The target is a DUF4240 domain-containing protein from Pasteurellaceae.

Target sequence: MWSIYKEDHSDLNFAIGCLYCDAINMDEFKSWIEMVVLNLKSEDIPMYIYDLLDFDGELYHISKLIGFDIINDLSESEEYSIYGIAYLRNNPIYECPIGKDKAIMVLDSNREVLERFKRFFPFVDIKFPR

Starting minibinder: PSAEERFLLGVRAGIPADFDRHRASLEAALARVRRTGASEERARELESQLVRLPRRKEKMRALFERKLREAAARS

In silico complex, binder last:
């Protein structure tokens, strides 16, 4: 069961964090949305999910489509870990507060973030030594 | 057919009944709101959901059709 609801949305926040930190692209984000709906009945699908499935615009519009304030429950070290994933994938990163070596070191200290990422995006190929 | 194809076929087959149950639930809720004279805002929201439901059903049907084509191409 994914946490994607107004009252409990930590999984939505994690996926959005991955998108904003450049660990995934928009197509990969949409692939996660598709995966989420495969196991839901129509009455359990939040209305914003239908808008995200068809979304073809700029990243800064996503918060408007969701229609509620997202509580960011990620710590600074978890966000740095997500940047670490972006670096491991060799993704272009728009703005990163830390360098590659530190981001990867922080990720290595927070391997649960990597395991969470793999659960969200099993269609993404990523390897971390060890 | 693969395990993925069997799963997708099952979900697709259930879409009509799933959306019929959802529509019925929304219609019942709207009838209750109108009968009690409750919030006009709530009634309008329920009406909007009912108007949108056929398009949402079609989006889900199209998604599973595409997933099935992709799964069949892999097998």
């Amino acid at each position: 069961m994914w946490s994607i609801y107004k009252e409990d949305h930590s999984d939505l926040n994690f996926a959005i964090g991955c998108l904003y930190c450049d660990a995934i692209n928009m197509d990969e984000f949409k692939s996660w949305i598709e995966m989420v709906v495969l196991n839901l009945k129509s009455e359990d699908i939040p209305m914003y999910i239908y808008d995200l499935l068809d979304f073809d615009g700029e990243l800064y519009h996503i918060s408007k489509l969701i229609g509620f304030d997202i509580i960011n429950d990620l710590s600074e070290s978890e966000e740095y870990s997500i940047y670490g994933i972006a670096y491991l994938r060799n993704n272009p990163i728009y703005e990163c507060p830390i360098g590659k070596d530190k981001a990867i070191m922080v990720l290595d200290s927070n391997r649960e973030v990597l395991e969470r990422f793999k659960r969200f995006f099993p269609f993404v190929d990523i390897k971390f030594p060890r | 057919p693969s395990a993925e194809e069997r799963f997708l076929l099952g979900v697709r087959a259930g879409i009509p009944a799933d959306f019929d149950r959802h529509r019925a639930s929304l219609e019942a809720a709207l009838a209750r709101v109108r009968r009690t004279g409750a919030s006009e805002e709530r009634a309008r929201e329920l009406e909007s959901q009912l108007v949108r439901l056929p398009r949402r059903k079609e989006k889900m049907r199209a998604l599973f059709e595409r997933k099935l084509r992709e799964a069949a191409a892999r097998s």

Every structure and every effect on binding described here is a computational prediction, not a measurement.

With the starting design as the reference, R66A sharply decreases predicted affinity. R66 sits on the binder's helix 2 and forms a salt bridge with target E34. Alanine has neither the charge nor the reach to do that, and the mutant cannot be placed on the target with confidence. Binder K67 also pairs with E34 in the reference, but apparently cannot make up for the missing arginine.

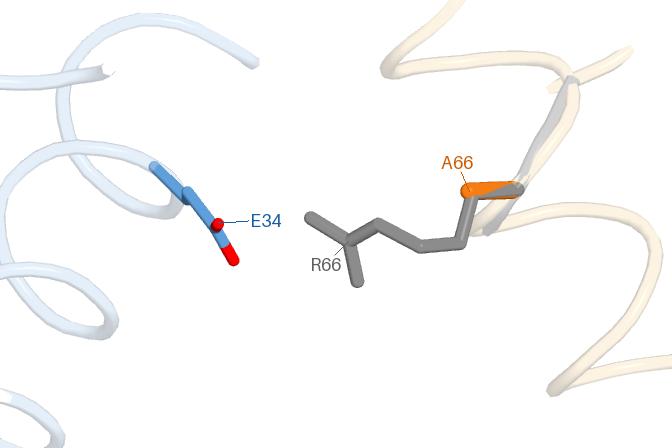
R66A is laid onto the reference pose near target E34, with the old side chain in gray, the new one in orange and the target residue in blue. In every panel, a dashed line is a polar contact in that particular model; the text goes by what most predictions agree on, which may be fewer bonds.

Q49R, also on helix 2, causes a large decrease in predicted affinity. The original glutamine has no consistent contact with the target, yet with arginine there the model finds no reliable binding mode. The contacts do not explain this result.

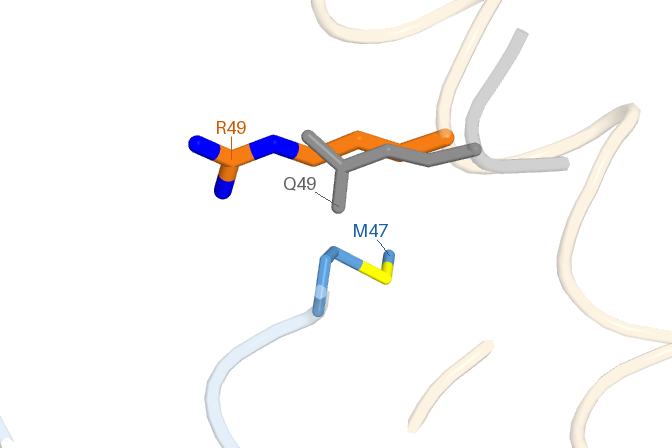
Q49R is shown with target M47.

With F19L, on helix 1, predicted affinity falls steeply. F19 rests against target S42 in the reference, whereas the mutant's placement is uncertain. Leucine is still hydrophobic, which suggests that the size or flat face of the aromatic ring is what matters here.

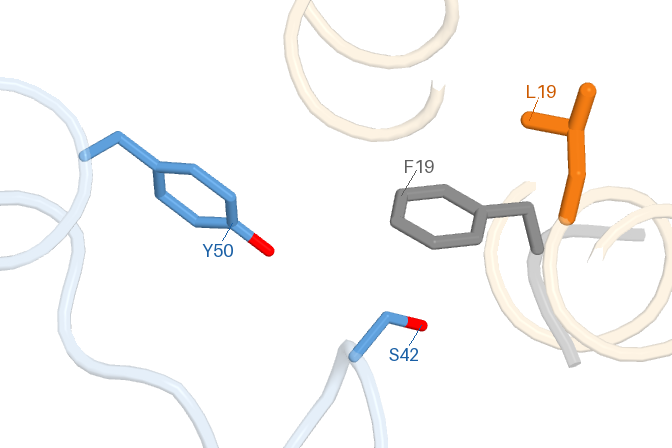
F19L is overlaid on the reference pose beside target S42 and Y50.

H22L decreases predicted affinity by a wide margin. H22 lies about a turn along helix 1 from F19, where it hydrogen bonds to target S42 and packs against both S42 and E43. A leucine side chain offers bulk but no hydrogen bonding, probably a poor trade on such a polar patch, and no dependable complex emerges.

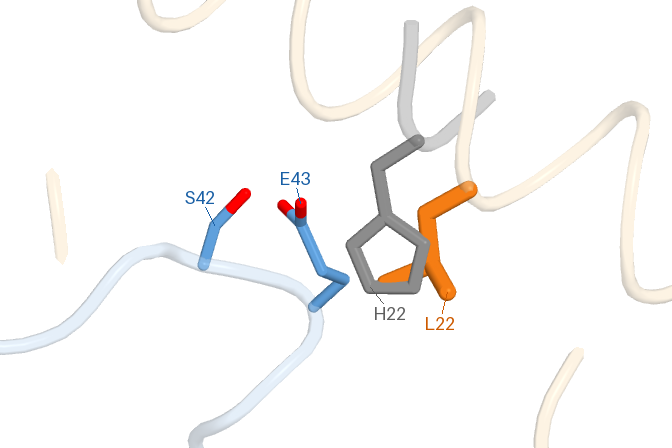
H22L appears next to target S42 and E43.

For H22Y, predicted affinity is far below the reference. Tyrosine keeps a ring and can hydrogen bond, but the model cannot settle on a pose for this mutant. Its hydroxyl lies much farther from the backbone than the histidine nitrogens do, so it may be unable to reproduce the bond to target S42.

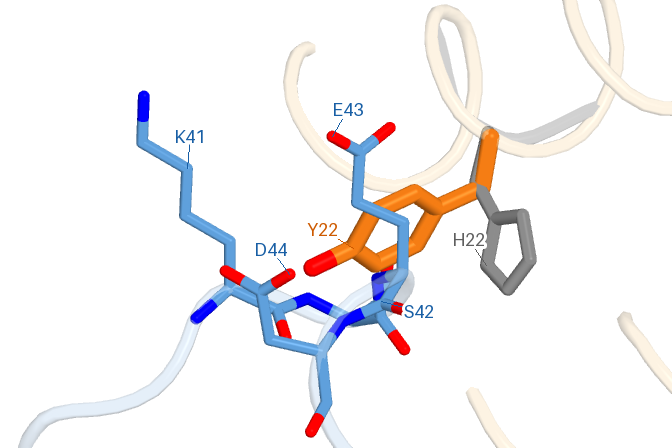
H22Y is superimposed on the reference pose, with target K41, S42, E43 and D44 drawn.

F64H leaves predicted affinity essentially unchanged. On helix 2, F64 packs against target L38. Histidine does the same, and the neighbouring binder residue L63 now reaches L38 too. This contact seems not to need phenylalanine in particular, but the swap brings no clear benefit, so the starting design remains the reference.

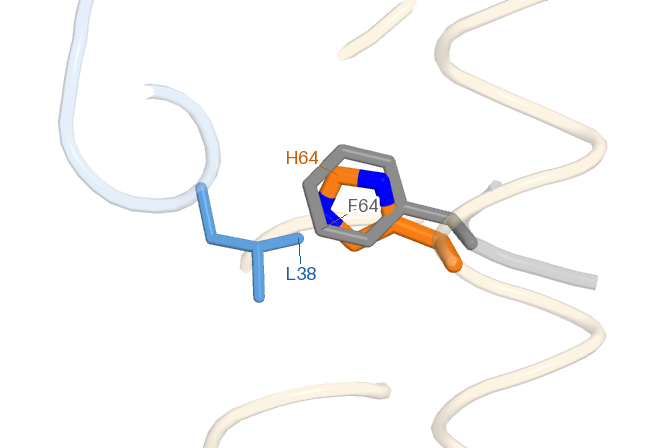
F64H is shown beside target L38.

H22T brings a large decrease in predicted affinity. Threonine has a hydroxyl, but it is short and branched, and the histidine's contacts with target S42 and E43 give way to an uncertain pose. Taken with the leucine and tyrosine mutants, this suggests that position 22 depends on histidine's particular combination of shape, reach and hydrogen bonding.

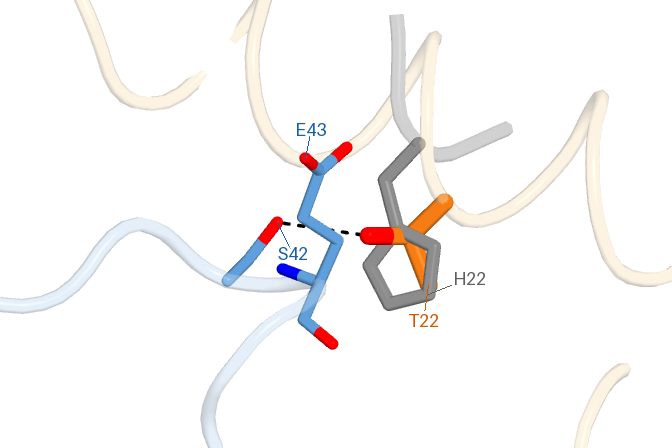
H22T is drawn with target S42 and E43.

Mutating helix 2 with L63H lowers predicted affinity substantially. In the reference, L63 lies against target E34, the same glutamate that binder R66 and K67 engage. The mutant has no trustworthy placement. Leucine plausibly fits against the nonpolar stem of the glutamate in a way that a flat, polar ring cannot.

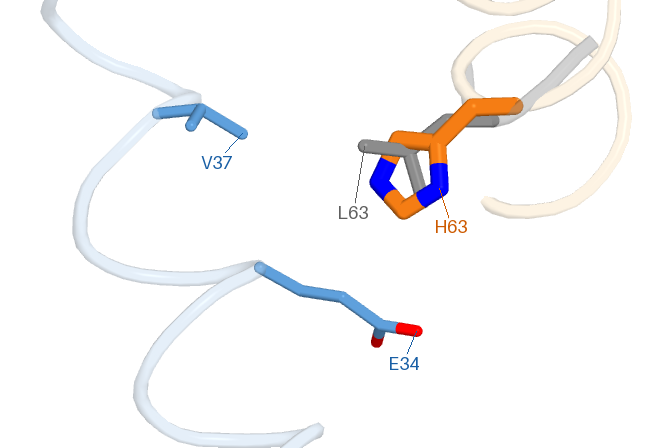
L63H is laid onto the reference pose near target E34 and V37.

Q49F strongly decreases predicted affinity. As with arginine at this position, the model loses confidence in the complex even though there was no steady glutamine contact to lose. A charged and an aromatic replacement both fare badly, for reasons the contacts leave open.

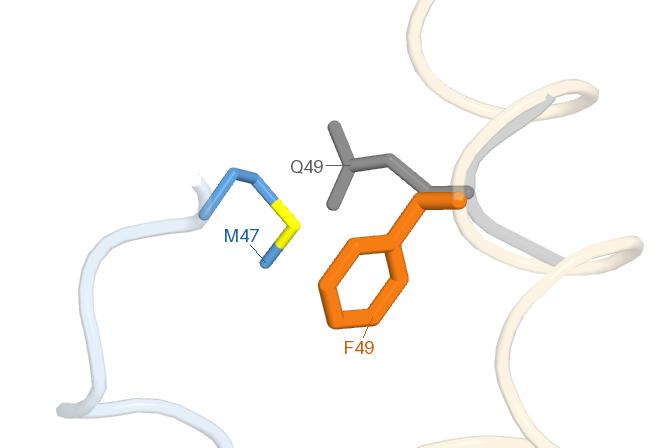
Q49F is overlaid on the reference pose alongside target M47.

With D18Y, predicted affinity drops a long way. D18, on helix 1, packs against target K41 and S42, where a loop runs into a helix, and hydrogen bonds to both the side chain and the backbone of S42. A small carboxylate is well suited to accepting such bonds at the start of a helix. The much larger tyrosine probably cannot match that geometry, and the mutant has no well-defined binding mode.

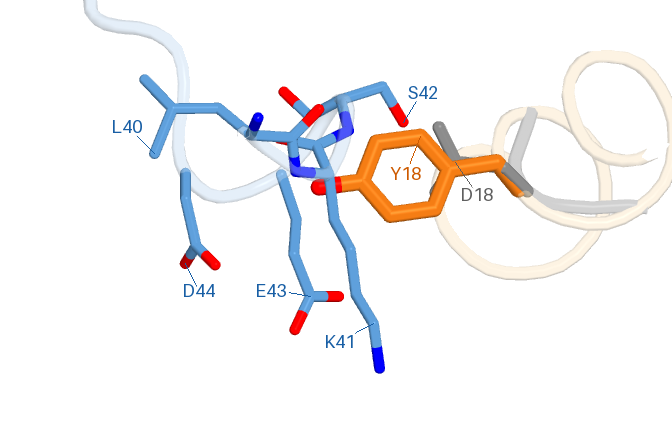
D18Y is set on the reference pose among target L40, K41, S42, E43 and D44.

L63Y gives a large decrease in predicted affinity. Where leucine nestled against target E34, tyrosine leaves the model unsure how the proteins meet. Both rings tried at position 63 have this effect, which points to a preference for an aliphatic side chain.

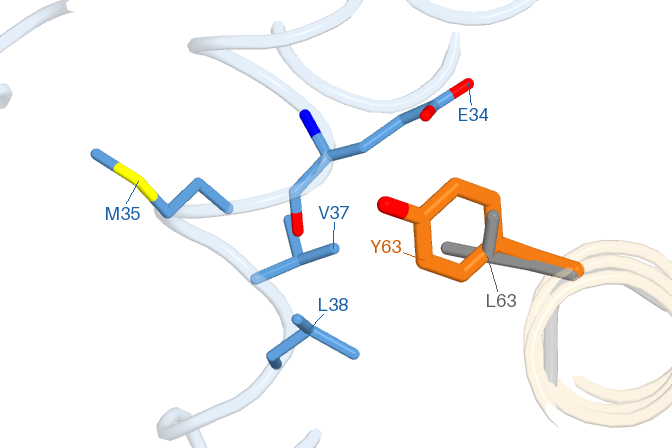
L63Y is superimposed on the reference pose with target E34, M35, V37 and L38.

R66Y sends predicted affinity sharply down. The salt bridge to target E34 disappears, and the tyrosine finds no lasting contact of its own. A large side chain with a polar tip appears to be no substitute for a positive charge.

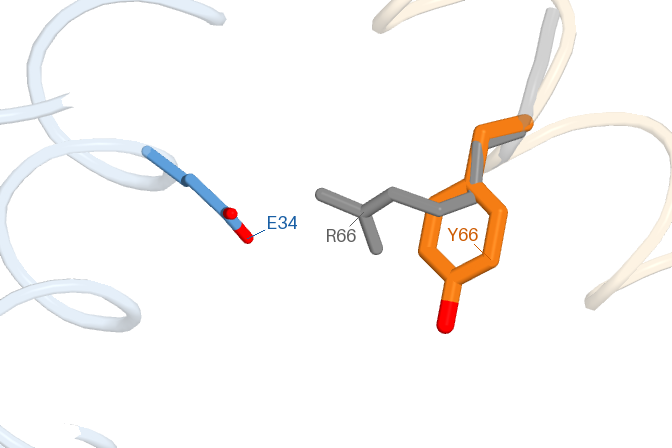
R66Y is shown near target E34.

For R66N, the decrease in predicted affinity is again large. Asparagine is polar but short and neutral, so it cannot form the salt bridge with target E34, and the complex is not modelled with confidence. Alanine, tyrosine and asparagine differ widely in size and polarity, making the lost charge pair the simplest shared explanation.

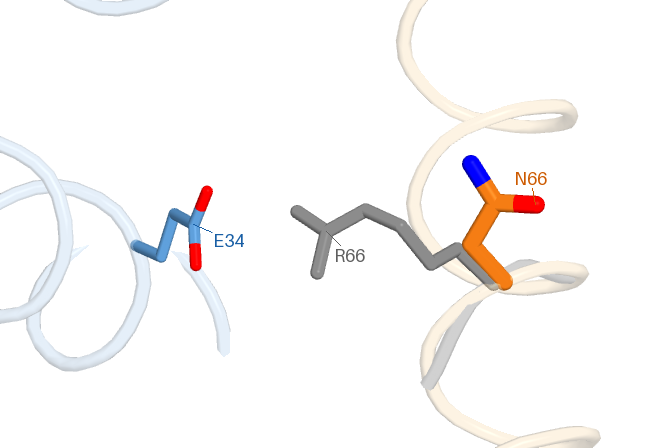
R66N is laid onto the reference pose beside target E34.

F64V greatly increases predicted affinity. Valine only grazes target L38, which the phenylalanine packed against, but binder L8 and L63 now both contact that leucine. Binder S25 also gains a hydrogen bond to target E43, while binder M60 loses its packing against target I45 and Y50.

One reading is that removing the ring lets the binder seat itself better around target L38, which would fit the neutral result for histidine, itself a ring. The new L63 contact is unlikely to be the whole story, since F64H produces it too. F64V is carried forward, and this mutant becomes the reference.

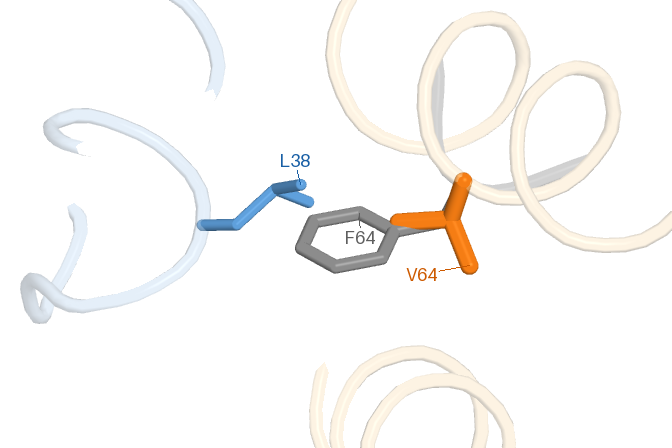
F64V appears with target L38.

Adding R56K to the F64V reference makes little difference to predicted affinity. R56, on helix 2, packs against target M47 and Y50. Lysine keeps those contacts and adds a hydrogen bond to the backbone of target I45. Nearby, binder K59 picks up packing with target Y50 and a salt bridge with target D51, and binder M60 reaches target L38.

Against that, hydrogen bonds are lost from binder D18 to the side chain of target S42 and from binder S25 to target E43, and binder K67 stops packing against target E34. The gains and losses seem to cancel, and the mutation is not kept.

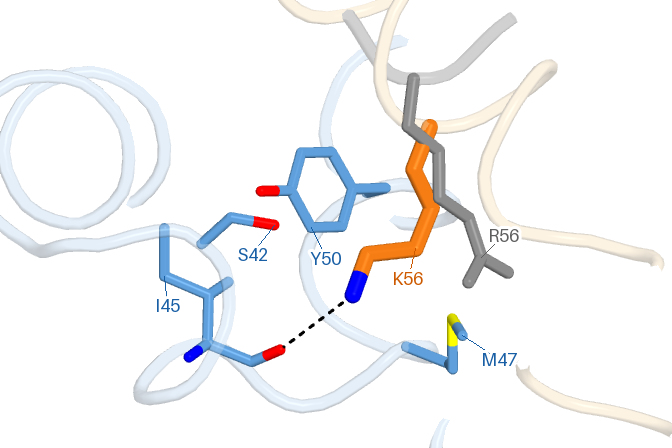
R56K is drawn with target S42, I45, M47 and Y50.

R56A, made on the same F64V reference, increases predicted affinity. Alanine still touches target Y50 but gives up target M47, which binder L53 now contacts instead. On helix 1, D18 and H22 gain backbone-mediated hydrogen bonds with target S42, while the bond from binder S25 to target E43 is lost.

Unlike R66, this arginine had no salt bridge with the target to lose. Since the long, charged lysine is no better and the small alanine is, a short side chain may let helix 2 settle more comfortably against target M47 and Y50. R56A is kept.

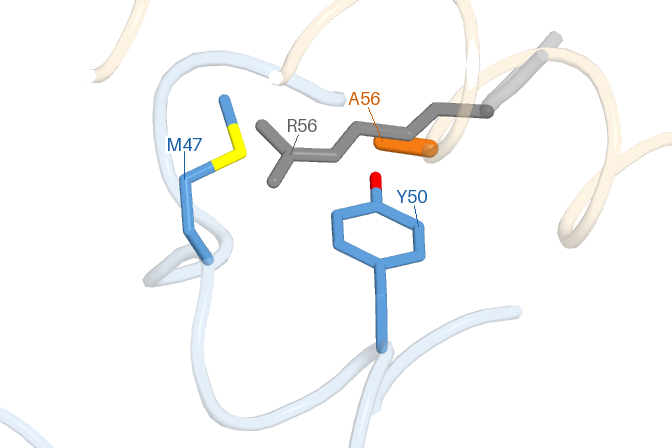
R56A is shown beside target M47 and Y50.

The best design overall is F64V+R56A, with a confidently modelled interface and far higher predicted affinity than the start.

Final sequence: PSAEERFLLGVRAGIPADFDRHRASLEAALARVRRTGASEERARELESQLVRLPRAKEKMRALVERKLREAAARS

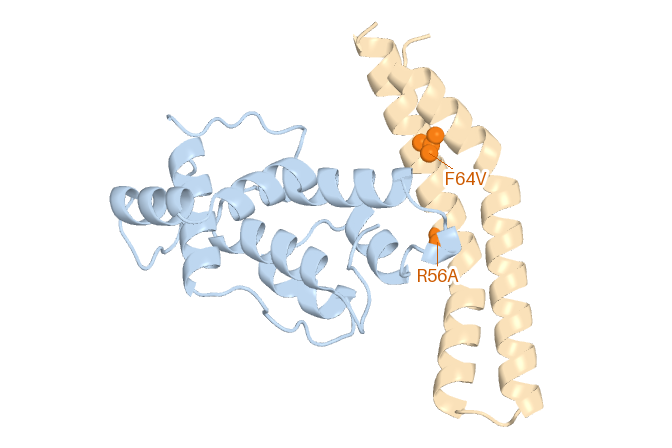
The whole final complex has the target in pale blue and the binder in pale orange, with the side chains changed by F64V+R56A as orange spheres.

Against this target, the predictions favor a binder that combines a precise polar fit on helix 1 with charge pairing and compact hydrophobic side chains on helix 2. Around target K41, S42 and E43, that means a small hydrogen bond acceptor at binder position 18 (aspartate), an aromatic ring at 19 (phenylalanine) and histidine at 22. At target E34, it means long, positive side chains at binder R66 and K67, with leucine at 63. In the final model, that leucine also touches target V37, L38 and L53.

Smaller side chains are favored at binder positions 64 and 56. With valine at 64, binder F7, L8, L63 and K67 gather around target L38 in the final model. Alanine at 56 rests on target Y50, while binder Q49, R52 and L53 cover target M47. Binder M60 packs against target V37, binder R52 and K59 pair with target D51, and K59 also pairs with target D54, though no mutant tests these contacts directly.

The changes to avoid, according to the predictions, are neutralizing binder R66, putting a ring at 63, and replacing D18, F19 or H22, even with something as mild as F19L. Glutamine is also best kept at binder position 49, where arginine and phenylalanine both sharply decrease predicted affinity although the position makes no steady contact in the starting design.